Researcher: The problem is a surface where greasy side chains lie among glutamates, lysines and exposed loop backbone, so a binder must cover the nonpolar parts without stranding the polar ones. The target is an eL8/eL30/eS12/Gadd45 domain-containing ribosomal protein from Candidatus Woesearchaeota.

Target sequence: MKKAGAKGIKAEKIKEYLDQRRLVIGTDRTISSLKRGRLEAVFITTNTPERVIKDIRHYAGISNAKVVPLKIPNEEFGIVCKKQYPISVAGVVKA

Starting nanobody: QVQLQESGGGLVQAGGSLRLSCAASGSTSSIDMMGWYRQAPGKEREFVAGINSDGITDYADSVKGRFTISRDNDTVYLQMNSLKPEDTAVYYCAALQFLSGDLLDFNRYWGQGTQVTVSS

Backbone model:
Amino acid sequence: MKKAGAKGIKAEKIKEYLDQRRLVIGTDRTISSLKRGRLEAVFITTNTPERVIKDIRHYAGISNAKVVPLKIPNEEFGIVCKKQYPISVAGVVKA
Amino acid sequence: QVQLQESGGGLVQAGGSLRLSCAASGSTSSIDMMGWYRQAPGKEREFVAGINSDGITDYADSVKGRFTISRDNDTVYLQMNSLKPEDTAVYYCAALQFLSGDLLDFNRYWGQGTQVTVSS
């Protein structure tokens, strides 16, 4: 059995979140928004620091936000998010 | 299926320049991202530069201002200027192809690698 995880997260959907101003980018901003219960999901990458992953899983458990572990590194996720810098953490704001 | 063919590696003196090329063939219309990684002896493979189909680029901090990635259809280039001995590595072309646009369902392709050696 494959480990349970996020499915159907389309790269086009990331662009849609950006256009709708629903994507919070960066570790500090994402954790702050997660603590406030504002996020429905949080993306992490293969090279997100372990300490950050632990914090995100903790606060996501409290707020019932979904943690989506991507299988690409932060350098590539930054490009997916149309940014010219690496992105280790990003969150999706509740509609 | 996608095949990647690198060229342009070689031996160069510090301060010199090289231009790497990588041509993709096969089912290339769905490639979302192409780029370059490198691996020096005794080190892990590391990201160097990437470019998506919209021309968005990113670079490792160690090469910013010296390396330029560009893309013409399914061929990606890496212009490497002001080369340093620490740039010595095998350089691998990489392509990322999301299946049905899904970030969690993708194919990753690697070239065979091309040696870049920068002598002091």

Modeller: All structures and outcomes here come from computation, with nothing measured in an assay. Numbering runs sequentially along each chain, without an antibody scheme. Mutations are always in the nanobody, and each trial is compared with the working design, the best so far.

Researcher: The first trial is I56V+R108L. I56 in CDR2 rests against target K82, and R108 in CDR3 forms a salt bridge with target E76. How does the variant fare?

Modeller: It is predicted to fare worse, with no reliable pose. Leucine cannot pair with a carboxylate, which may matter, but the shorter valine could contribute too.

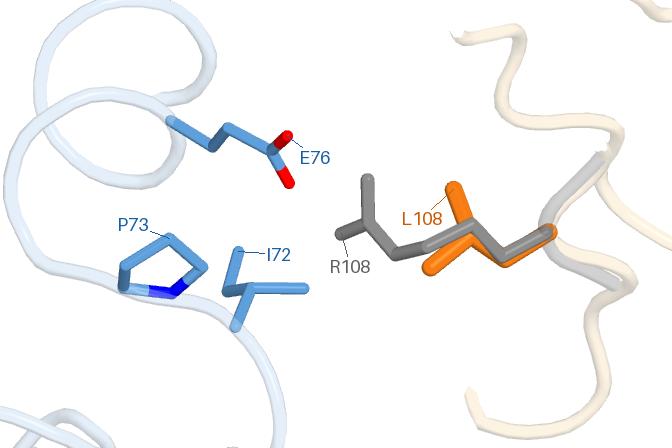
R108L overlaid on the earlier pose near target I72, P73 and E76, with the old side chain gray, the new orange and the target blue. The close-ups each come from a single predicted structure, whose polar contacts are dashed; a bond that most other predictions lack is treated as absent in the text.

Researcher: G50 in CDR2 only grazes target I79. Does G50R hurt binding?

Modeller: Yes, predicted binding suffers, and the placement becomes uncertain. A long, charged side chain probably has too little room there.

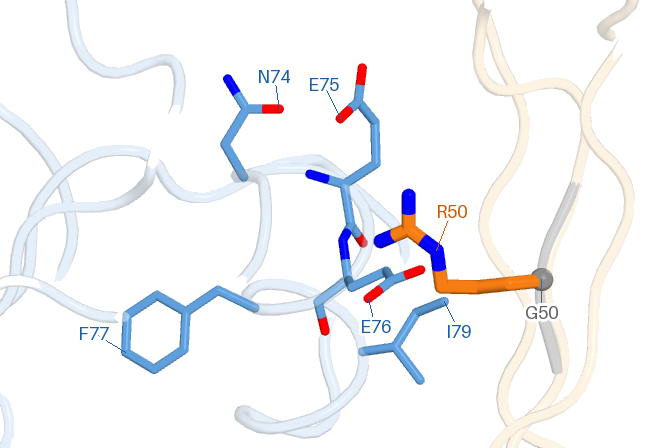
G50R overlaid on the earlier pose near target E75, E76 and I79.

Researcher: M33 in CDR1 lies against target E76 and I79, while S100 in CDR3 has a backbone hydrogen bond to target K10. Should M33I+S100H be avoided?

Modeller: No, it boosts predicted binding and becomes the working design. Both positions keep their partners, framework F47 gains target E76, and binder D58 loses target Q84. These small shifts don't reveal which mutation helps.

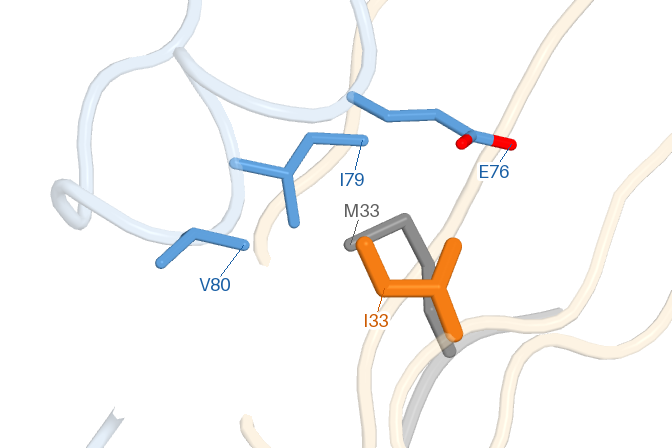
M33I beside target E76, I79 and V80.

Researcher: Does R108N, replacing the arginine paired with target E76, disrupt association?

Modeller: Yes, modelled association is badly disrupted, leaving no dependable pose. Asparagine is short and neutral, so losing the salt bridge is the likely cause.

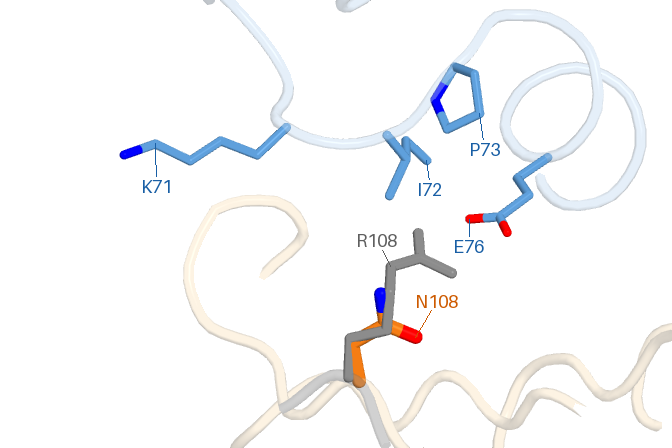
R108N near target K71, I72, P73 and E76.

Researcher: G101 in CDR3 hydrogen-bonds to target A11, backbone to backbone. Is G101T an improvement?

Modeller: No, a large predicted regression, without a trustworthy pose. A branched side chain may crowd this close approach or strain the loop.

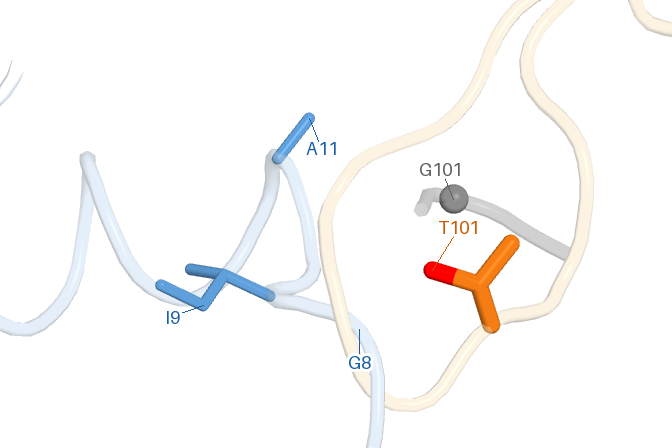
G101T overlaid on the earlier pose near target G8, I9 and A11.

Researcher: L96 in CDR3 touches target I72. Is L96F an upgrade?

Modeller: No, a steep predicted downgrade, and the complex has no settled arrangement. The ring is perhaps too bulky for the space.

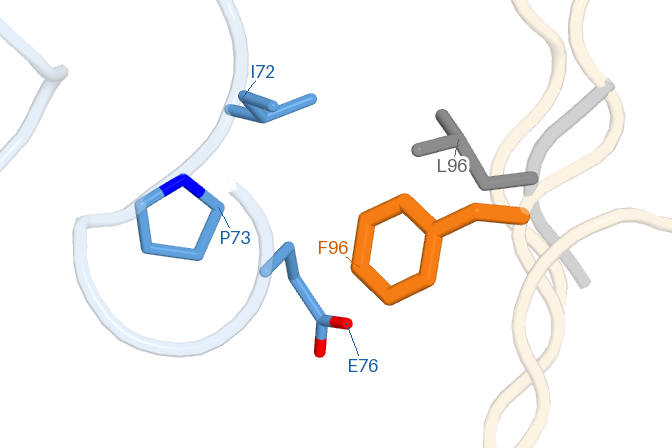
L96F near target I72, P73 and E76.

Researcher: L104 in CDR3 sits against target V68 and L70. How does L104N compare?

Modeller: It fares better in the prediction and is carried forward. N104 hydrogen-bonds to the backbone of target P69 and K71 while touching L70 and K71. Its amide apparently satisfies backbone groups that leucine can only cover. Binder L96 loses target I72, yet the design still gains.

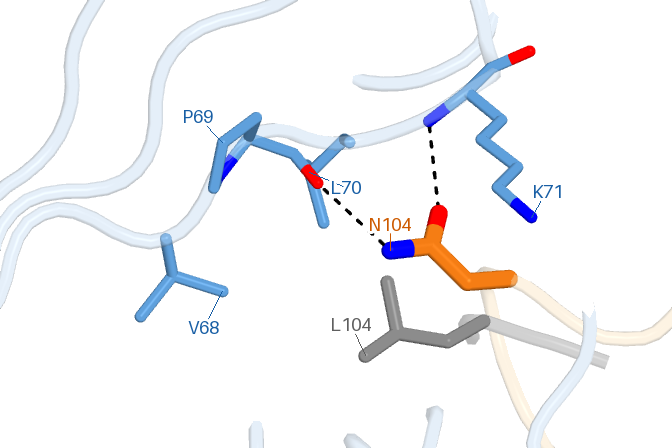
L104N beside target V68, P69, L70 and K71.

Researcher: Does R108K, another change to the partner of target E76, hurt binding?

Modeller: Yes, computed binding weakens. The salt bridge survives, but binder F47 loses target E76 and binder D58 loses target E75. Charge alone seems insufficient, and arginine's reach and broad guanidinium group may matter.

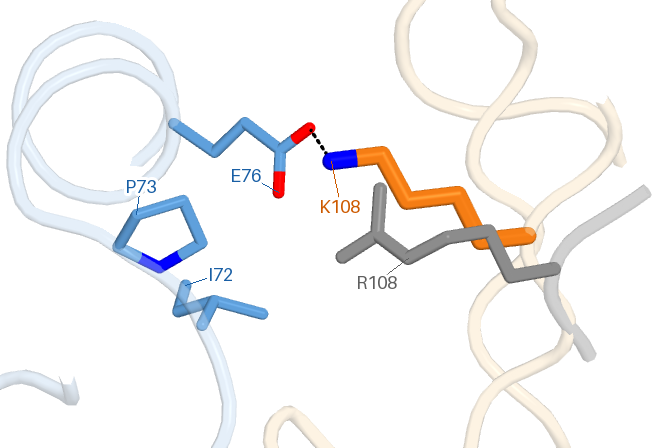
R108K near target I72, P73 and E76.

Researcher: D58 in CDR2 contacts target E75, I79 and Y85, and F106 in CDR3 contacts target K71 and I72. Should D58F+F106Y be avoided?

Modeller: Yes, predicted binding drops. F58 adds target Q84 and P86, and Y106 adds a hydrogen bond to the target's K71 backbone, though a few contacts elsewhere go. The contacts don't explain the drop, and either mutation could be responsible.

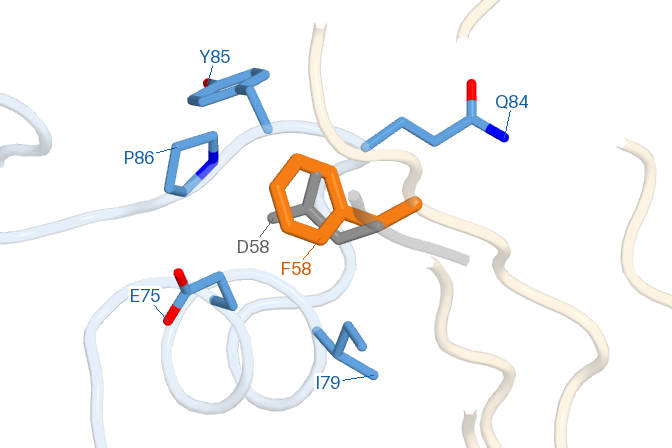
D58F among target E75, I79, Q84, Y85 and P86.

Researcher: Does D58L, replacing that same aspartate beside target E75, I79 and Y85, disrupt association?

Modeller: No, modelled association is strongly promoted, making this the working design. L58 keeps those partners and adds target Q84 and P86. It plausibly removes repulsion from E75 while covering nonpolar surface. Phenylalanine reached the same residues, so either its shape or the accompanying F106Y may have offset that benefit.

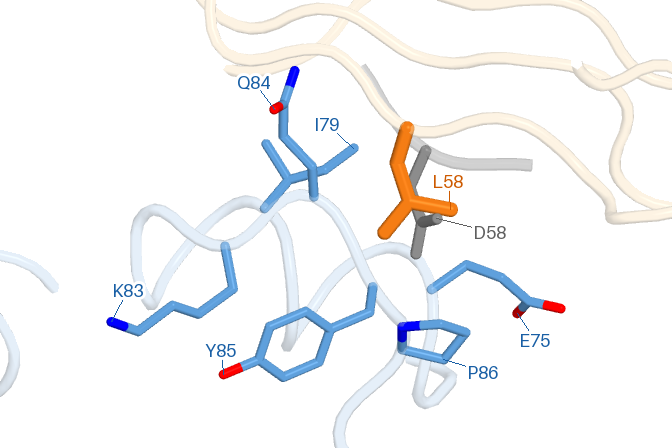
D58L among target E75, I79, Q84, Y85 and P86.

Researcher: N104 now touches target G8, L70 and K71 and bonds to the P69 and K71 backbone. Is the reversion N104L an improvement?

Modeller: No, a predicted regression. Leucine returns to target V68 and L70 and gives up both hydrogen bonds, which supports their value.

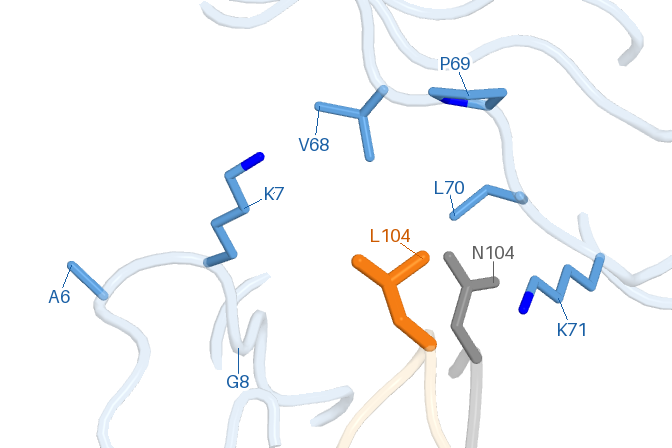
N104L near target G8, V68, P69, L70 and K71.

Researcher: G101 bonds to the target's A11 backbone, and neighboring D102 only brushes target K7 through K10. Is G101P+D102Y an upgrade?

Modeller: No, a computed downgrade. P101 keeps the A11 bond and touches target K10, and Y102 meets target K7 and K10, but binder H100 loses its backbone bond. Proline may distort the loop, or removing an acid near lysines may be costly.

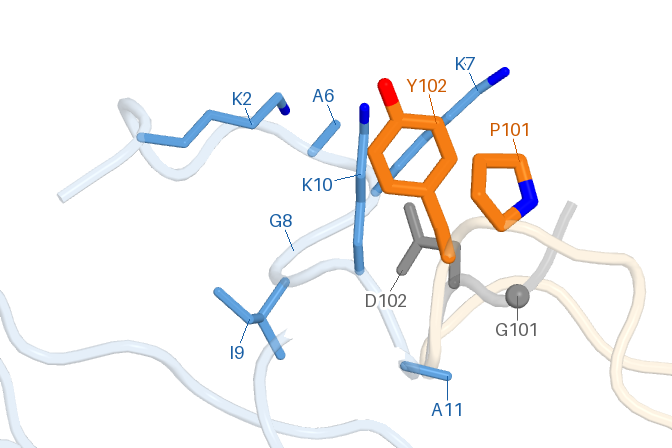
G101P+D102Y beside target K7, G8, I9, K10 and A11.

Researcher: G50 skims target I79, and I56 leans on target K82. How does G50F+I56E fare?

Modeller: Worse, by prediction. F50 reaches target E75 and E76, and E56 gains a salt bridge with K82. However, binder I33, T57 and L58 lose target E76, Q84 and P86 respectively. The ring may displace its neighbors, though its effect isn't isolated.

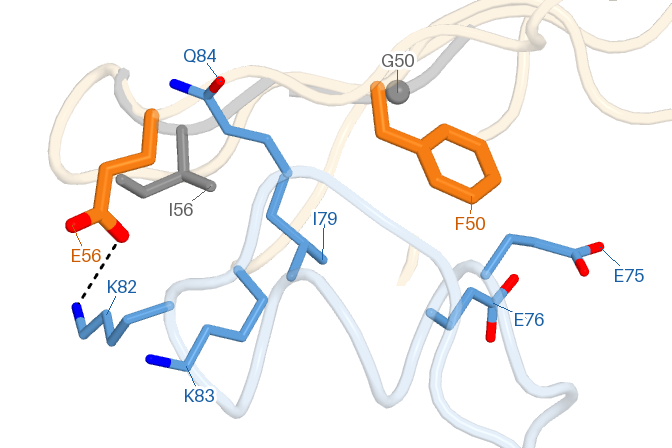
G50F+I56E near target E75, E76, I79 and K82.

Researcher: L103 in CDR3 nestles among target I9, A11, L70, F77 and V80, with a backbone bond to I9. Does L103T hurt binding?

Modeller: Yes, predicted binding falls sharply. T103 holds no lasting contact, the pose shifts, and the backbone bonds from binder H100 and G101 disappear. Leucine likely anchors the loop in a hydrophobic pocket that the smaller, more polar threonine cannot fill.

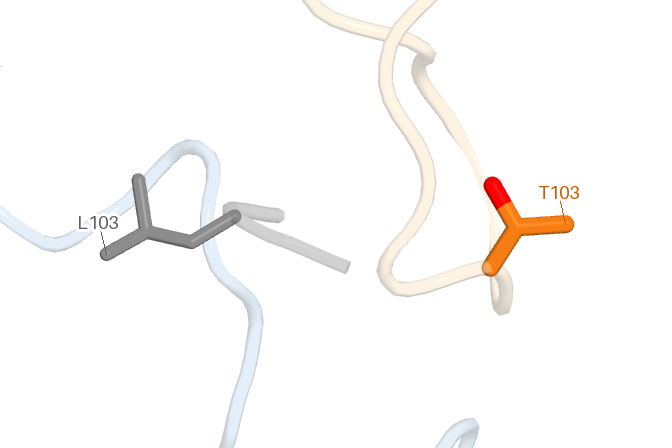
L103T with the old binder overlaid on the new pose and no target residue close enough to draw.

Researcher: I33 contacts target E76 and I79, while N104 bonds to the target's P69 and K71 backbone. Should I33Y+N104P be avoided?

Modeller: Yes, expected binding drops. Y33 keeps its partners, but the pose moves and P104 lands against target K13, I14, F43 and L70. Proline cannot supply the amide's hydrogen bonds, a plausible cause, although tyrosine's bulk may contribute.

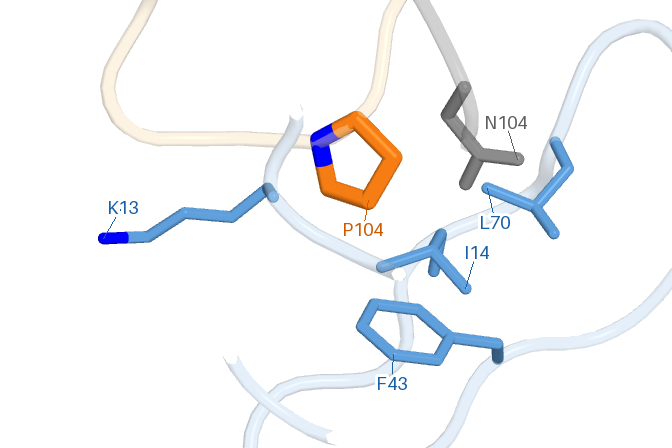
N104P near target K13, I14, F43 and L70, with the old binder overlaid on the new pose.

Researcher: T57 in CDR2 hydrogen-bonds to target Q84 through both backbone and side chain. Does T57K disrupt association?

Modeller: No, modelled association is about the same, and T57 stays. Lysine makes only glancing contact with Q84, so those bonds seem dispensable.

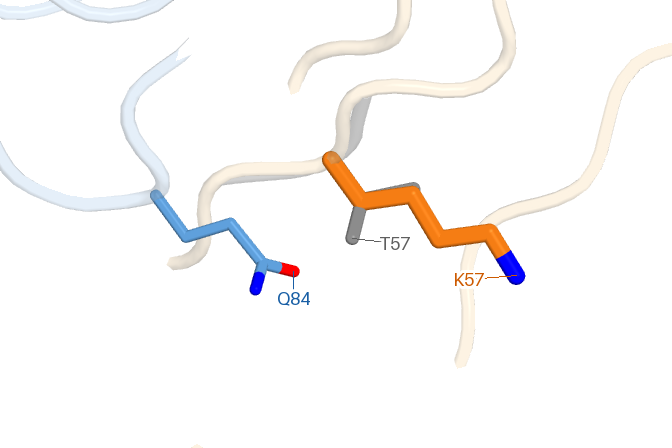
T57K beside target Q84.

Researcher: G50 lies just within reach of target I79, and R108 pairs with target E76. Is G50S+R108P an improvement?

Modeller: No, a large predicted regression. S50 hydrogen-bonds to E76, but P108 has no stable partner. The lost salt bridge is the likelier culprit, given the earlier substitutions, though serine's share is unknown.

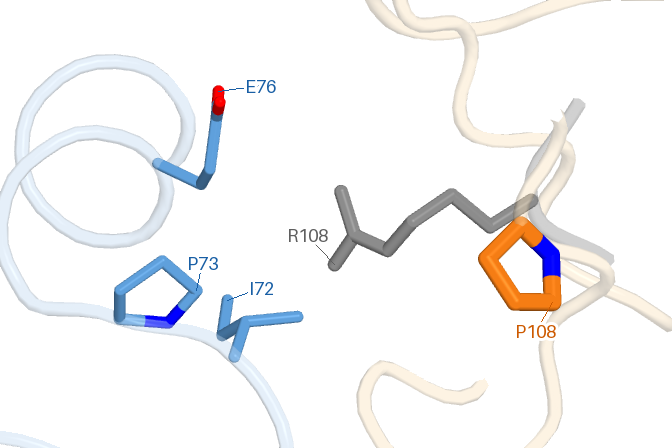
R108P near target I72, P73 and E76.

Researcher: Is G101F+R108P an upgrade? It replaces the glycine bonded to target A11 and the arginine paired with target E76.

Modeller: No, a severe predicted downgrade. Both interactions vanish, as does binder H100's backbone bond, and F101 merely skims target I9, K10 and A11. Each position has proved sensitive alone, so both mutations may contribute.

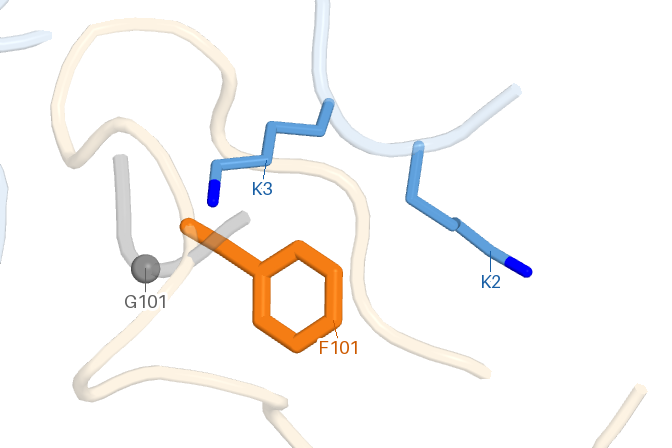
G101F with target K2 and K3.

Researcher: F106 rests on target K71 and I72. How does F106P fare?

Modeller: It is predicted to fare worse. Proline touches the same pair, but binder L103 loses target F77 and V80 while gaining I14. The constrained backbone may unseat that anchor.

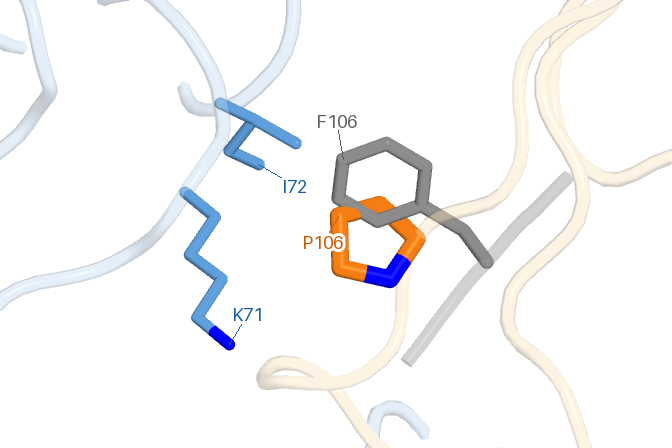
F106P beside target K71 and I72.

Researcher: Which design is best overall, and what does this target want?

Modeller: The best carries M33I+D58L+S100H+L104N. It has a confidently modelled interface and is predicted to bind far better than the start.

Final nanobody: QVQLQESGGGLVQAGGSLRLSCAASGSTSSIDIMGWYRQAPGKEREFVAGINSDGITLYADSVKGRFTISRDNDTVYLQMNSLKPEDTAVYYCAALQFLHGDLNDFNRYWGQGTQVTVSS

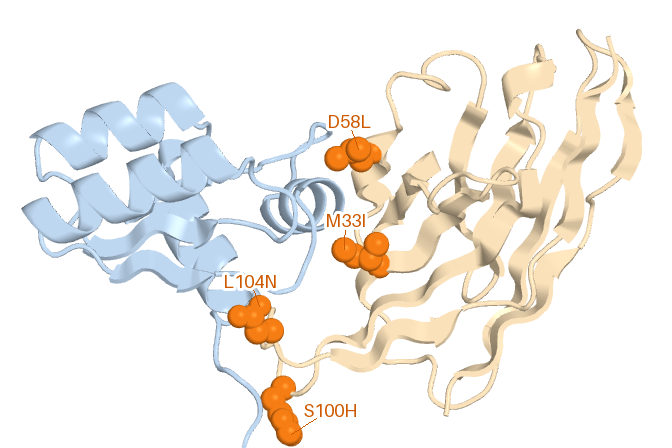
The final complex, with the target pale blue, the binder pale orange and side chains differing from the start as orange spheres.

Modeller: The predictions favor leucine at binder position 103, filling the pocket around target I9, L70, F77 and V80, and arginine at 108, paired with target E76. They favor leucine at 58, over target I79, Y85 and P86, and asparagine at 104, where the target offers backbone hydrogen bonds. Glycine at 101 suits the close backbone pairing, and phenylalanine at 106 suits target K71 and I72. I33 and H100 are supported only as a pair, while position 57 tolerates lysine.

They disfavor bulk at binder positions 50 and 96, branching at 101, an acid at 58 and even lysine in place of R108. Every variant with a new CDR3 proline also fares worse, though most carry a second mutation. Extra contacts are not favored when they come at the expense of the anchoring ones.